Substitutions in a nanobody against a Serratia DUF1330 protein

The target was a DUF1330 domain-containing protein from Serratia, possibly a single domain of the full protein.

Target sequence: MTAYVIFIREKTLDQSEMDIYAEKITSTLPNVPIQMLSAYSRLEVFEGETPEGVVLFSFPTLEDAKVWYYSEAYQSVVKHRHAGATYRGFVVEGVT

The binder was a 112-residue nanobody (VHH), numbered sequentially along its chain rather than by an antibody scheme.

Starting sequence: EVQLVESGGGLVQAGGSLRLSCVASGIKLIFTALAWYRQPPGNERDWVATIAFGGTDYADSVKGRFTVSRDNAKNTLYLQMNSLEPEDTATYYCWDGFRRIWGQGTLVTVSS

The predicted pose of the binder on its target:
């Protein structure tokens, strides 16, 4: 089943840390077919508070997404994202 | 420091063409959407076009006439505007979704 990773940026704390994260994140990606489906694109709010932006991407499986997220490579970089902004983040399994 | 600077605006006759540029620093194209918006005189900013990882999209009013593109070596976003109409008269802005910043804008005036 395809897995979808969703990061909802709620509030920027330090954009320079976010810029470091953006520079380093591609080197953390595994050799599997990942699709970037949306990254800080135009959004319209139906309900609730307006987020600053949304990242949506897919992995071939839920396990692939978890292996990436918990990898040493990503975990060494994610500290910049956590210092740079508050997020809600989760992975969800798709229907196919 | 991240900055977006638009250029290439001016006065053009209906049916003419212009190419707008937006020079950016500190942007990584694989992680952000870059967009063009326009603000007609006395109106709100309207979305025009987006270039993101994996594709481009356009407002219905400009499809087939406008093309968004980028040059990674120059860290520059372009908007090629063809078959310009007086209704295309606006200040054009580039937008970086990751940094949530606007450029200062470039004025396009299309005369009949």
């Amino acid at each position: 089943m395809t897995a979808y990773v969703i990061f909802i940026r709620e509030k920027t704390l330090d954009q320079s840390e976010m810029d470091i994260y953006a520079e380093k994140i591609t080197s953390t990606l595994p050799n599997v077919p990942i699709q970037m489906l949306s990254a800080y694109s135009r959004l319209e709010v139906f309900e609730g508070e307006t987020p600053e932006g949304v990242v949506l991407f897919s992995f071939p499986t839920l396990e692939d997404a978890k292996v990436w997220y918990y990898s040493e490579a990503y975990q060494s970089v994610v500290k910049h994202r956590h210092a740079g902004a508050t997020y809600r983040g989760f992975v969800v399994e798709g229907v196919t | 420091e991240v900055q977006l600077v638009e250029s290439g605006g001016g006065l053009v006759q209906a049916g003419g063409s212009l190419r707008l540029s937006c020079v950016a620093s500190g942007i990584k194209l694989i992680f952000t959407a870059l967009a063009w918006y326009r603000q007609p005189p006395g109106n709100e900013r309207d979305w025009v076009a987006t270039i993101a990882f994996g594709g481009t999209d356009y407002a219905d009013s400009v499809k087939g006439r406008f093309t968004v593109s980028r040059d990674n070596a120059k860290n520059t976003l372009y908007l090629q505007m063809n078959s310009l109409e007086p209704e295309d008269t606006a200040t054009y802005y580039c937008w970086d979704g990751f940094r949530r910043i606007w450029g200062q804008g470039t004025l396009v005036t299309v005369s009949s």

The site spanned a helical stretch of the target (Q15 to I25), strand residues R9, M36, A39 and E52, and a loop formed by Y40, S41 and R42. The nanobody faced it with all three CDR loops, while its framework residue W47 lay against target R42. Every structure was computed, and every effect below came from scoring a predicted interface, not from measurement. Substituted positions always belong to the binder, and the starting design served as the first lead.

Step 1. F to N at position 31 (CDR1) was paired with F to L at 53 (CDR2). F31 had rested against target I25 and Y40, and F53 against target M36. The pair rendered the binder less sticky in the prediction. N31 found no lasting partner, L53 only grazed M36, and the binder moved, losing A33's backbone hydrogen bond to target A39 and its contact with target S41. Reduced nonpolar coverage probably loosened this side of the interface. The lead was unchanged.

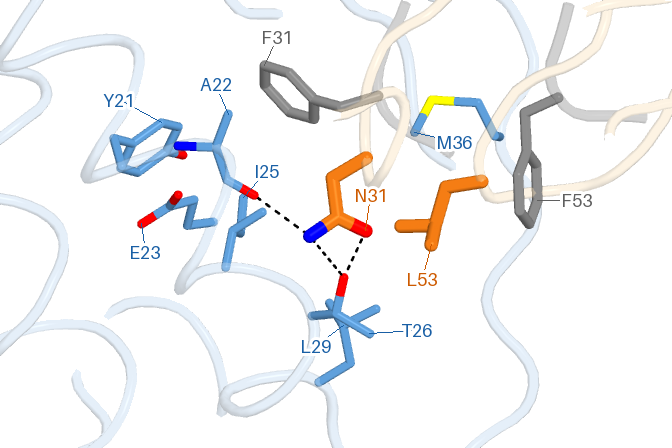
F31N and F53L near target I25, T26 and M36, with old side chains gray, new ones orange and target residues blue. Dashes in these pictures mark polar contacts in a single prediction; a bond that most other predictions lack is treated as absent in the text.

Step 2. In CDR3, G became D at position 97 and F became S at 98. G97 had brushed target R9 and Y40, while F98 lay against target M18, A22 and Y40 and hydrogen-bonded to R9 through its backbone. The complex was predicted to form far less readily, with no reliable placement of the binder. Losing the ring, the glycine's flexibility or both could have been responsible. Neither substitution was kept.

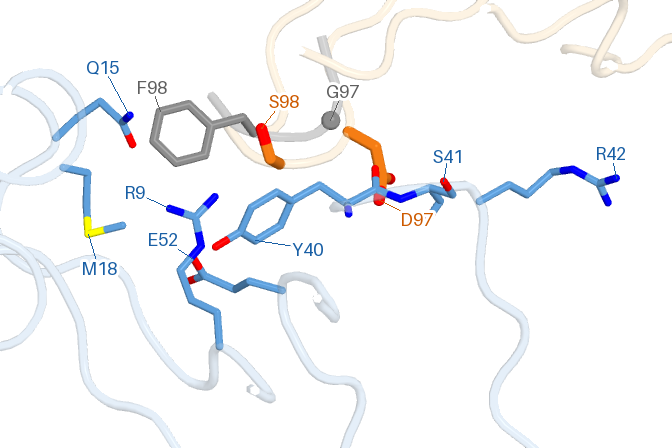
F98S and G97D laid onto the earlier pose, near target R9, M18 and Y40.

Step 3. A to M at position 33 (CDR1) came with G to Y at 97. A33 had shared a backbone hydrogen bond with target A39 and touched target S41, and G97 had sat just within reach of target R9 and Y40. The computed verdict was strongly unfavorable, and the binding geometry became uncertain. A tyrosine may not have fitted in the glycine's place, though its effect was not isolated. The starting design stayed.

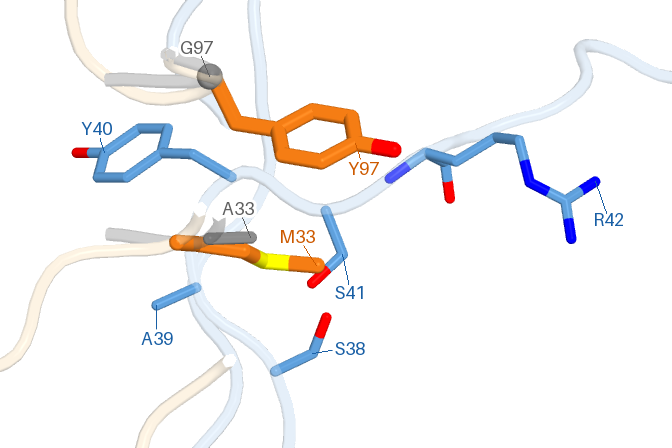
A33M and G97Y overlaid on the earlier pose, beside target A39, Y40 and S41.

Step 4. A to M at position 33, beside target A39 and S41, was combined with R to Y at 99 (CDR3). R99 had lain along target Q15 and formed a salt bridge with target D19. The modelled binder was much less sticky and had no dependable docked position. Tyrosine could not supply the positive charge facing D19, a plausible cause. The pair was dropped.

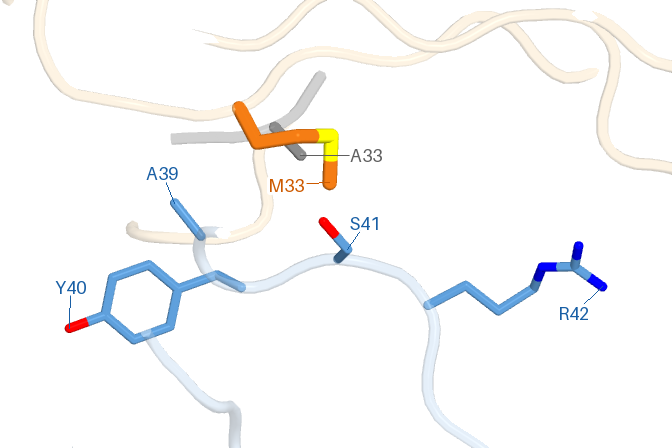
A33M with target A39, Y40, S41 and R42.

Step 5. A became P at position 33 and R became S at 99, replacing the partners of target A39 and S41 and of target Q15 and D19, respectively. The complex was expected to form far less readily, and no convincing arrangement emerged. Proline lacks a backbone NH and serine cannot form a salt bridge, so either could have removed a polar anchor. The lead stood.

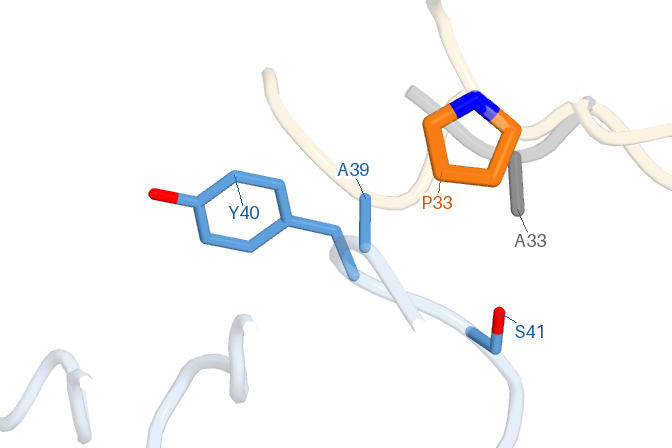
A33P laid onto the earlier pose, beside target A39, Y40 and S41.

Step 6. In CDR2, A went to N at position 52 and G to A at 55. Neither old residue had held a consistent contact. The predicted verdict was favorable. N52 hydrogen-bonded to the backbone of target A39 and to target S41, while A55 stayed unengaged. Binder T32 also settled against target A39 and Y40, although F31 left target I25. The amide's new bonds seemed the likeliest source of the gain, and this variant became the current lead.

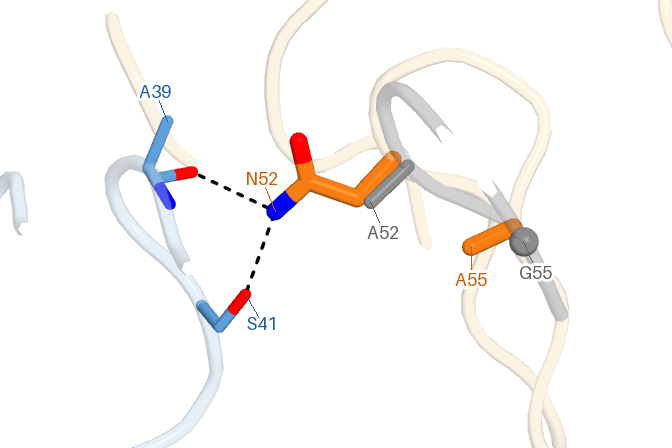
A52N and G55A with target A39 and S41.

Step 7. A to Y at position 33 was paired with R to Q at 100 (CDR3). A33 had kept its backbone bond to target A39, and R100 had lain against target E52 in a salt bridge. The pair made the binder far less sticky in the model, which could not place it with confidence. Loss of the charge pair was one possible cause, and the ring at 33 another. Both were discarded.

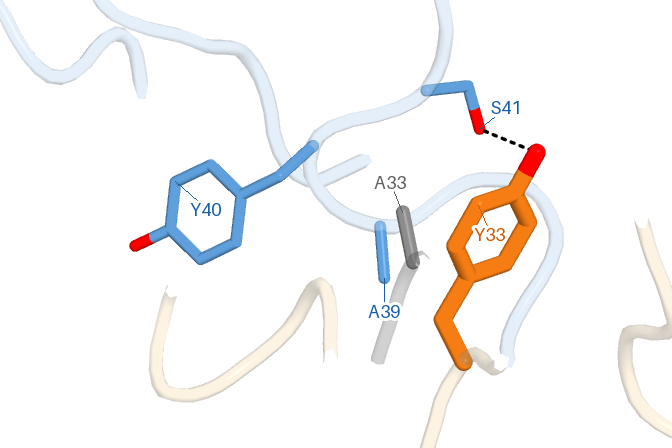
A33Y beside target A39, Y40 and S41.

Step 8. G became I at position 97 and F became T at 98. The glycine had skimmed target R9 and Y40, and the phenylalanine had covered target M18, A22 and Y40. The complex was computed to form much less readily, without a well-defined orientation. Two beta-branched residues may have distorted CDR3 while also stripping away its aromatic contact. The current lead was retained.

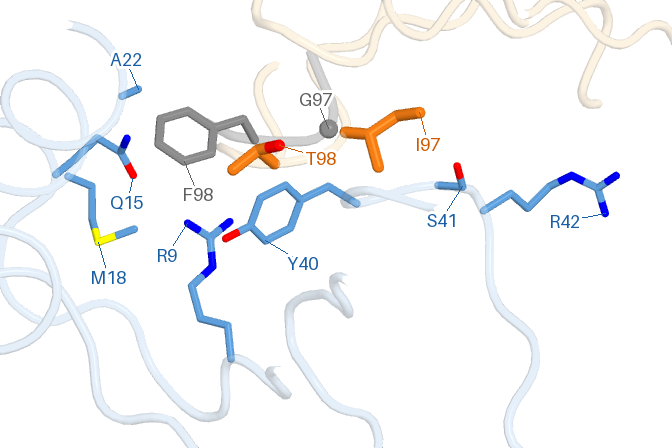
F98T and G97I overlaid on the earlier pose, near target R9, M18, A22 and Y40.

Step 9. In CDR1, L went to I at position 29 and A to S at 33. L29 had had no regular partner, and A33 had made the backbone bond to target A39. The predicted verdict was neutral. I29 remained free, S33 only brushed target A39, Y40 and S41, and binder T32 lost its contacts with A39 and Y40. The contacts did not explain why these losses cost so little. The current lead stayed.

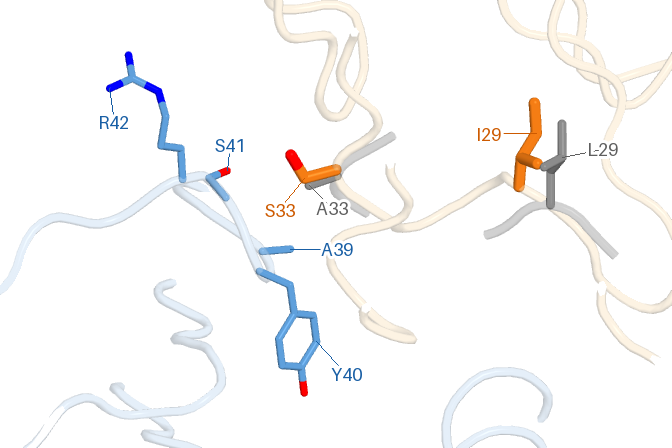
A33S and L29I with target A39, Y40, S41 and R42.

Step 10. R to Y at position 99 came with R to D at 100. The arginines had formed salt bridges with target D19 and E52, respectively. The binder was predicted to be far less sticky, and its placement was unresolved. Both positive charges were gone, and an aspartate near E52 would probably have added repulsion. Neither change was carried forward.

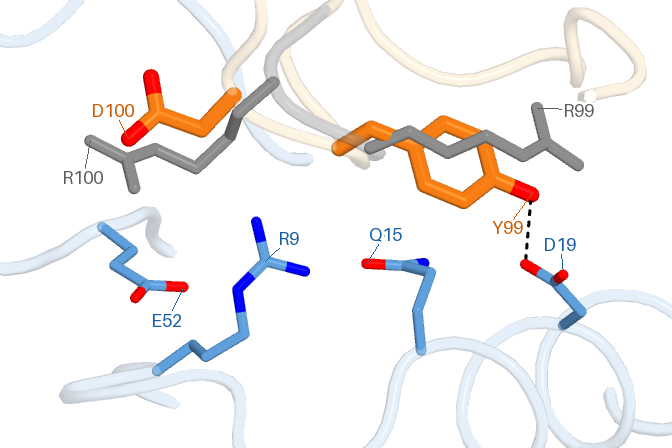
R99Y and R100D with target R9, Q15, D19 and E52.

Step 11. T became F at position 32 (CDR1) and F became D at 98. T32 had touched target A39 and Y40, and F98 target M18, A22 and Y40. The modelled complex formed less readily. F32 kept the threonine's contacts and reached A22, and binder F31 regained target I25. D98 retained Y40 and the backbone bond to target R9, adding a salt bridge with R9 and a hydrogen bond to target Q15. However, it gave up M18 and A22 and sat near the like-charged target D19, which probably outweighed the gains. The pair was set aside.

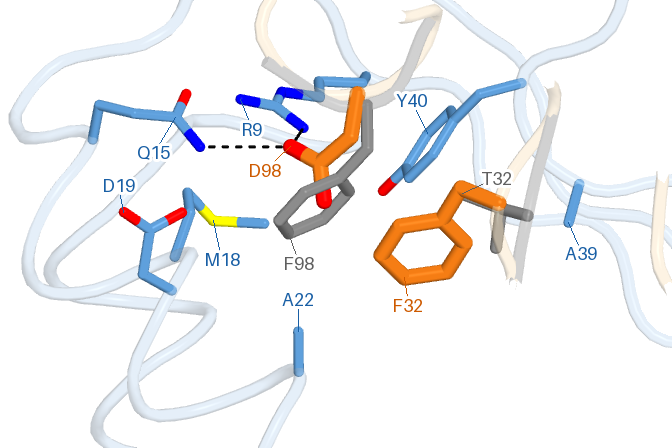
F98D and T32F among target R9, Q15, M18, D19, A22 and Y40.

Step 12. F to I at position 31 was combined with N to F at 52. In the current lead, F31 had touched target T26, and N52 had hydrogen-bonded to target A39 and S41. The computed verdict was unfavorable. The binder changed position, with I31 against target A22 and T26, F52 against target M36 and A39, and binder T32 detached from target A39 and Y40. Nonpolar contact apparently could not replace the asparagine's directional bonds. The current lead was unchanged.

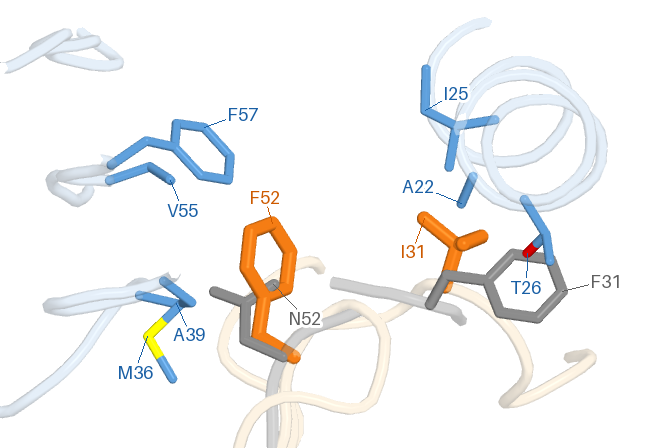
N52F and F31I near target A22, T26, M36 and A39, with the old binder laid onto the new pose.

Step 13. T went to Y at position 32 and F to M at 53. T32 had rested against target A39 and Y40, and F53 against target M36. The pair rendered the binder stickier in the prediction. Both new residues kept the same partners, so the contacts alone did not explain the gain. A broader ring at 32 or a more flexible side chain at 53 may have fitted more closely. This became the current lead.

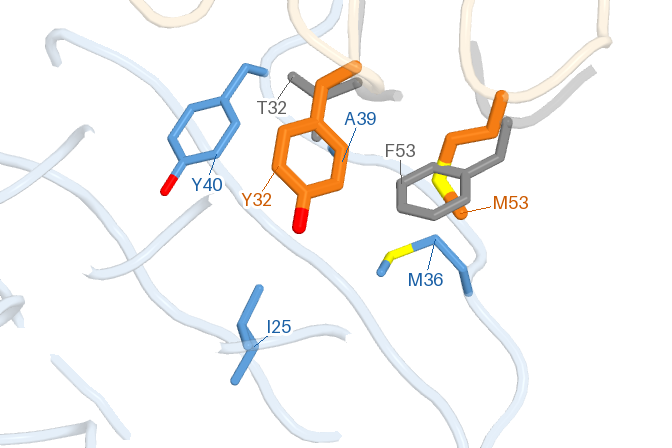
T32Y and F53M with target I25, M36, A39 and Y40.

Step 14. R became L at position 99 and R became F at 100. R99 had engaged target Q15 and D19, while R100 had lain against target E52 and hydrogen-bonded to its backbone. The complex was predicted to form far less readily, and no trustworthy geometry was found. Hydrophobic side chains were presumably poor partners for these acidic residues. Both arginines stayed in the lead.

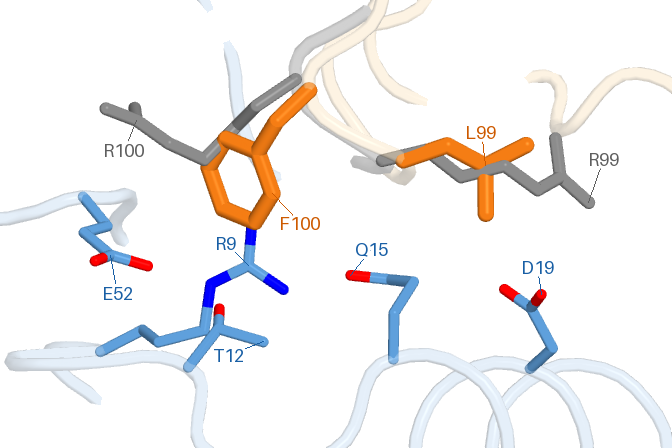
R100F and R99L laid onto the earlier pose, near target Q15, D19 and E52.

Step 15. Three substitutions came together: I to S at position 30 (CDR1), A to M at 33 and D to N at 57 (CDR2). I30 had grazed target A22, A33 now only brushed target A39, Y40 and S41, and D57 had had no persistent contact. The modelled verdict was favorable. M33 lay against Y40 and S41, while S30 and N57 were unengaged. Methionine plausibly filled space beside the target loop, though its contribution was not isolated. Its losses in steps 3 and 4 may have reflected the accompanying substitutions or the earlier background. All three entered the current lead.

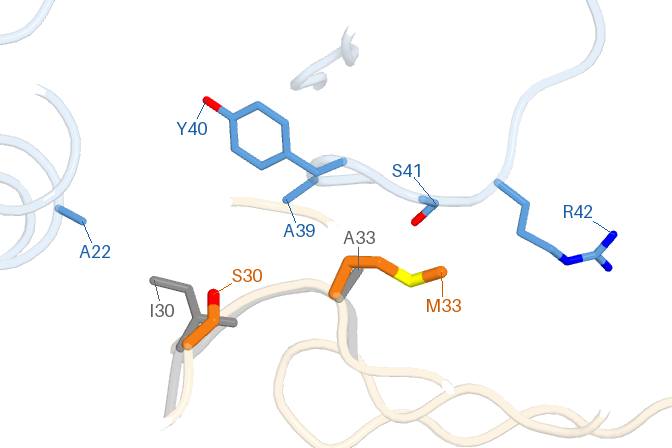
A33M and I30S with target A22, A39, Y40, S41 and R42.

Step 16. M went to Y at position 33, F to Y at 98 and R to K at 99. M33 had touched target Y40 and S41, F98 target R9, M18, A22 and Y40, and R99 target Q15 and D19. The binder was computed to be less sticky. Y33 additionally reached target R42, Y98 added a hydrogen bond to the M18 backbone, and K99 kept the D19 salt bridge but lost Q15. That loss or crowding by the tyrosines may have outweighed the additions. None was kept.

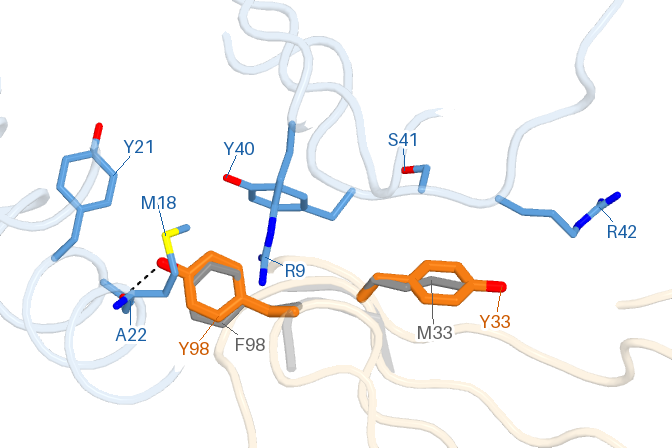
F98Y and M33Y among target R9, M18, A22, Y40, S41 and R42.

Step 17. Y to T at position 32 was paired with G to F at 54 (CDR2). Y32 had covered target A39 and Y40, and G54 had had no stable partner. The predicted complex formed far less readily. T32 was disengaged, and F54 took over target M36 from binder M53, while N52 lost its bonds to target A39 and S41. Since threonine at 32 had supported earlier leads, a CDR2 rearrangement around F54 seemed the likelier main cause. The current lead stood.

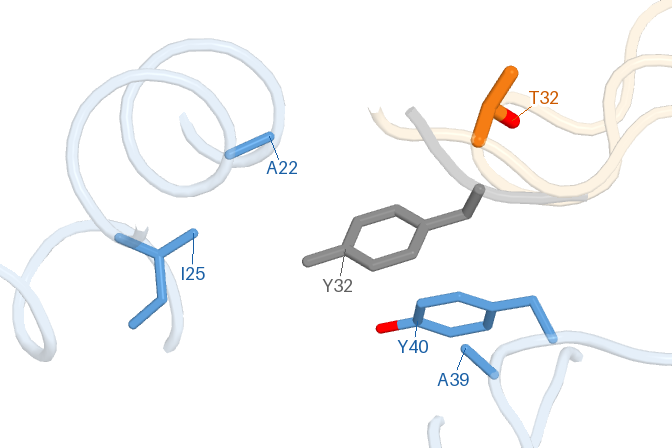
Y32T with target A22, I25, A39 and Y40.

Step 18. Y became G at position 32 and R became D at 99. Y32 had lain against target A39 and Y40, and R99 had engaged target Q15 and D19. The computed verdict was strongly unfavorable, with no credible bound arrangement. Glycine offered no side chain for packing, and aspartate would probably have repelled D19. The pair was dropped.

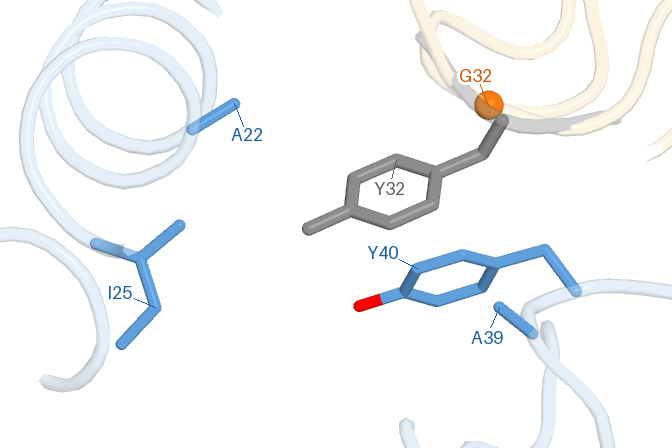
Y32G overlaid on the earlier pose, near target A22, I25, A39 and Y40.

Step 19. I to T at position 27 (CDR1) came with R to Y at 99. I27 had skimmed target D19, and R99 had touched target Q15 and formed the salt bridge with D19. The binder was predicted to be far less sticky. T27 still grazed D19, and Y99 lay against Q15 and D19, hydrogen-bonding to the latter. With the other contacts so similar, a neutral hydrogen bond appeared to be a poor replacement for the charge pair. The current lead was retained.

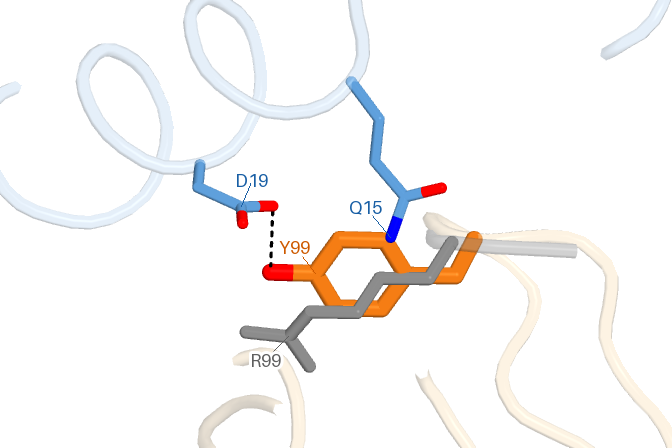
R99Y with target Q15 and D19.

The best design overall came from step 15 and carried I30S, T32Y, A33M, A52N, F53M, G55A and D57N. Its predicted binding was far better than that of the start, and its interface was modelled with confidence.

Final sequence: EVQLVESGGGLVQAGGSLRLSCVASGIKLSFYMLAWYRQPPGNERDWVATINMGATNYADSVKGRFTVSRDNAKNTLYLQMNSLEPEDTATYYCWDGFRRIWGQGTLVTVSS

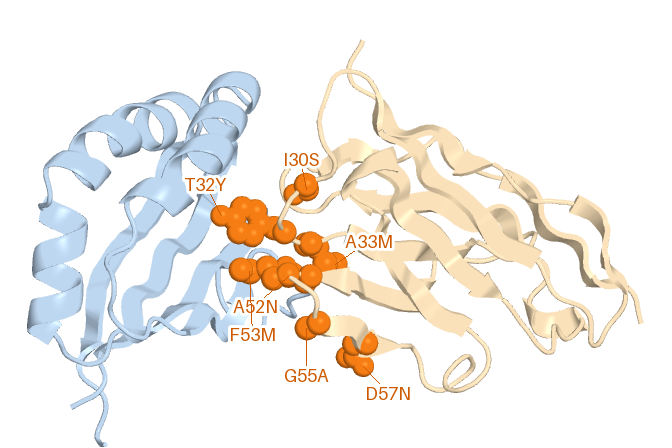
The final complex, with the target pale blue, the binder pale orange and side chains differing from the start as orange spheres.

Substitutions always came in groups, so preferences at single positions remained inferences. In CDR3, the predictions favored a small, flexible G97, a nonpolar ring at 98 against target M18, A22 and Y40, and arginines at 99 and 100 facing target D19 and E52. Around target A39, Y40 and S41, they favored tyrosine at 32, methionine at 33 and a hydrogen-bonding asparagine at 52. Methionine at 53 covered target M36, and W47, never varied, lay against target R42.

The predictions disfavored variants that replaced G97, removed the ring at 98, put neutral or acidic residues at 99 or 100, or placed phenylalanine at 52 or 54. Extra contacts did not guarantee a gain. The favored designs kept the CDR3 anchors intact while refining how CDR1 and CDR2 met the target from M36 to S41.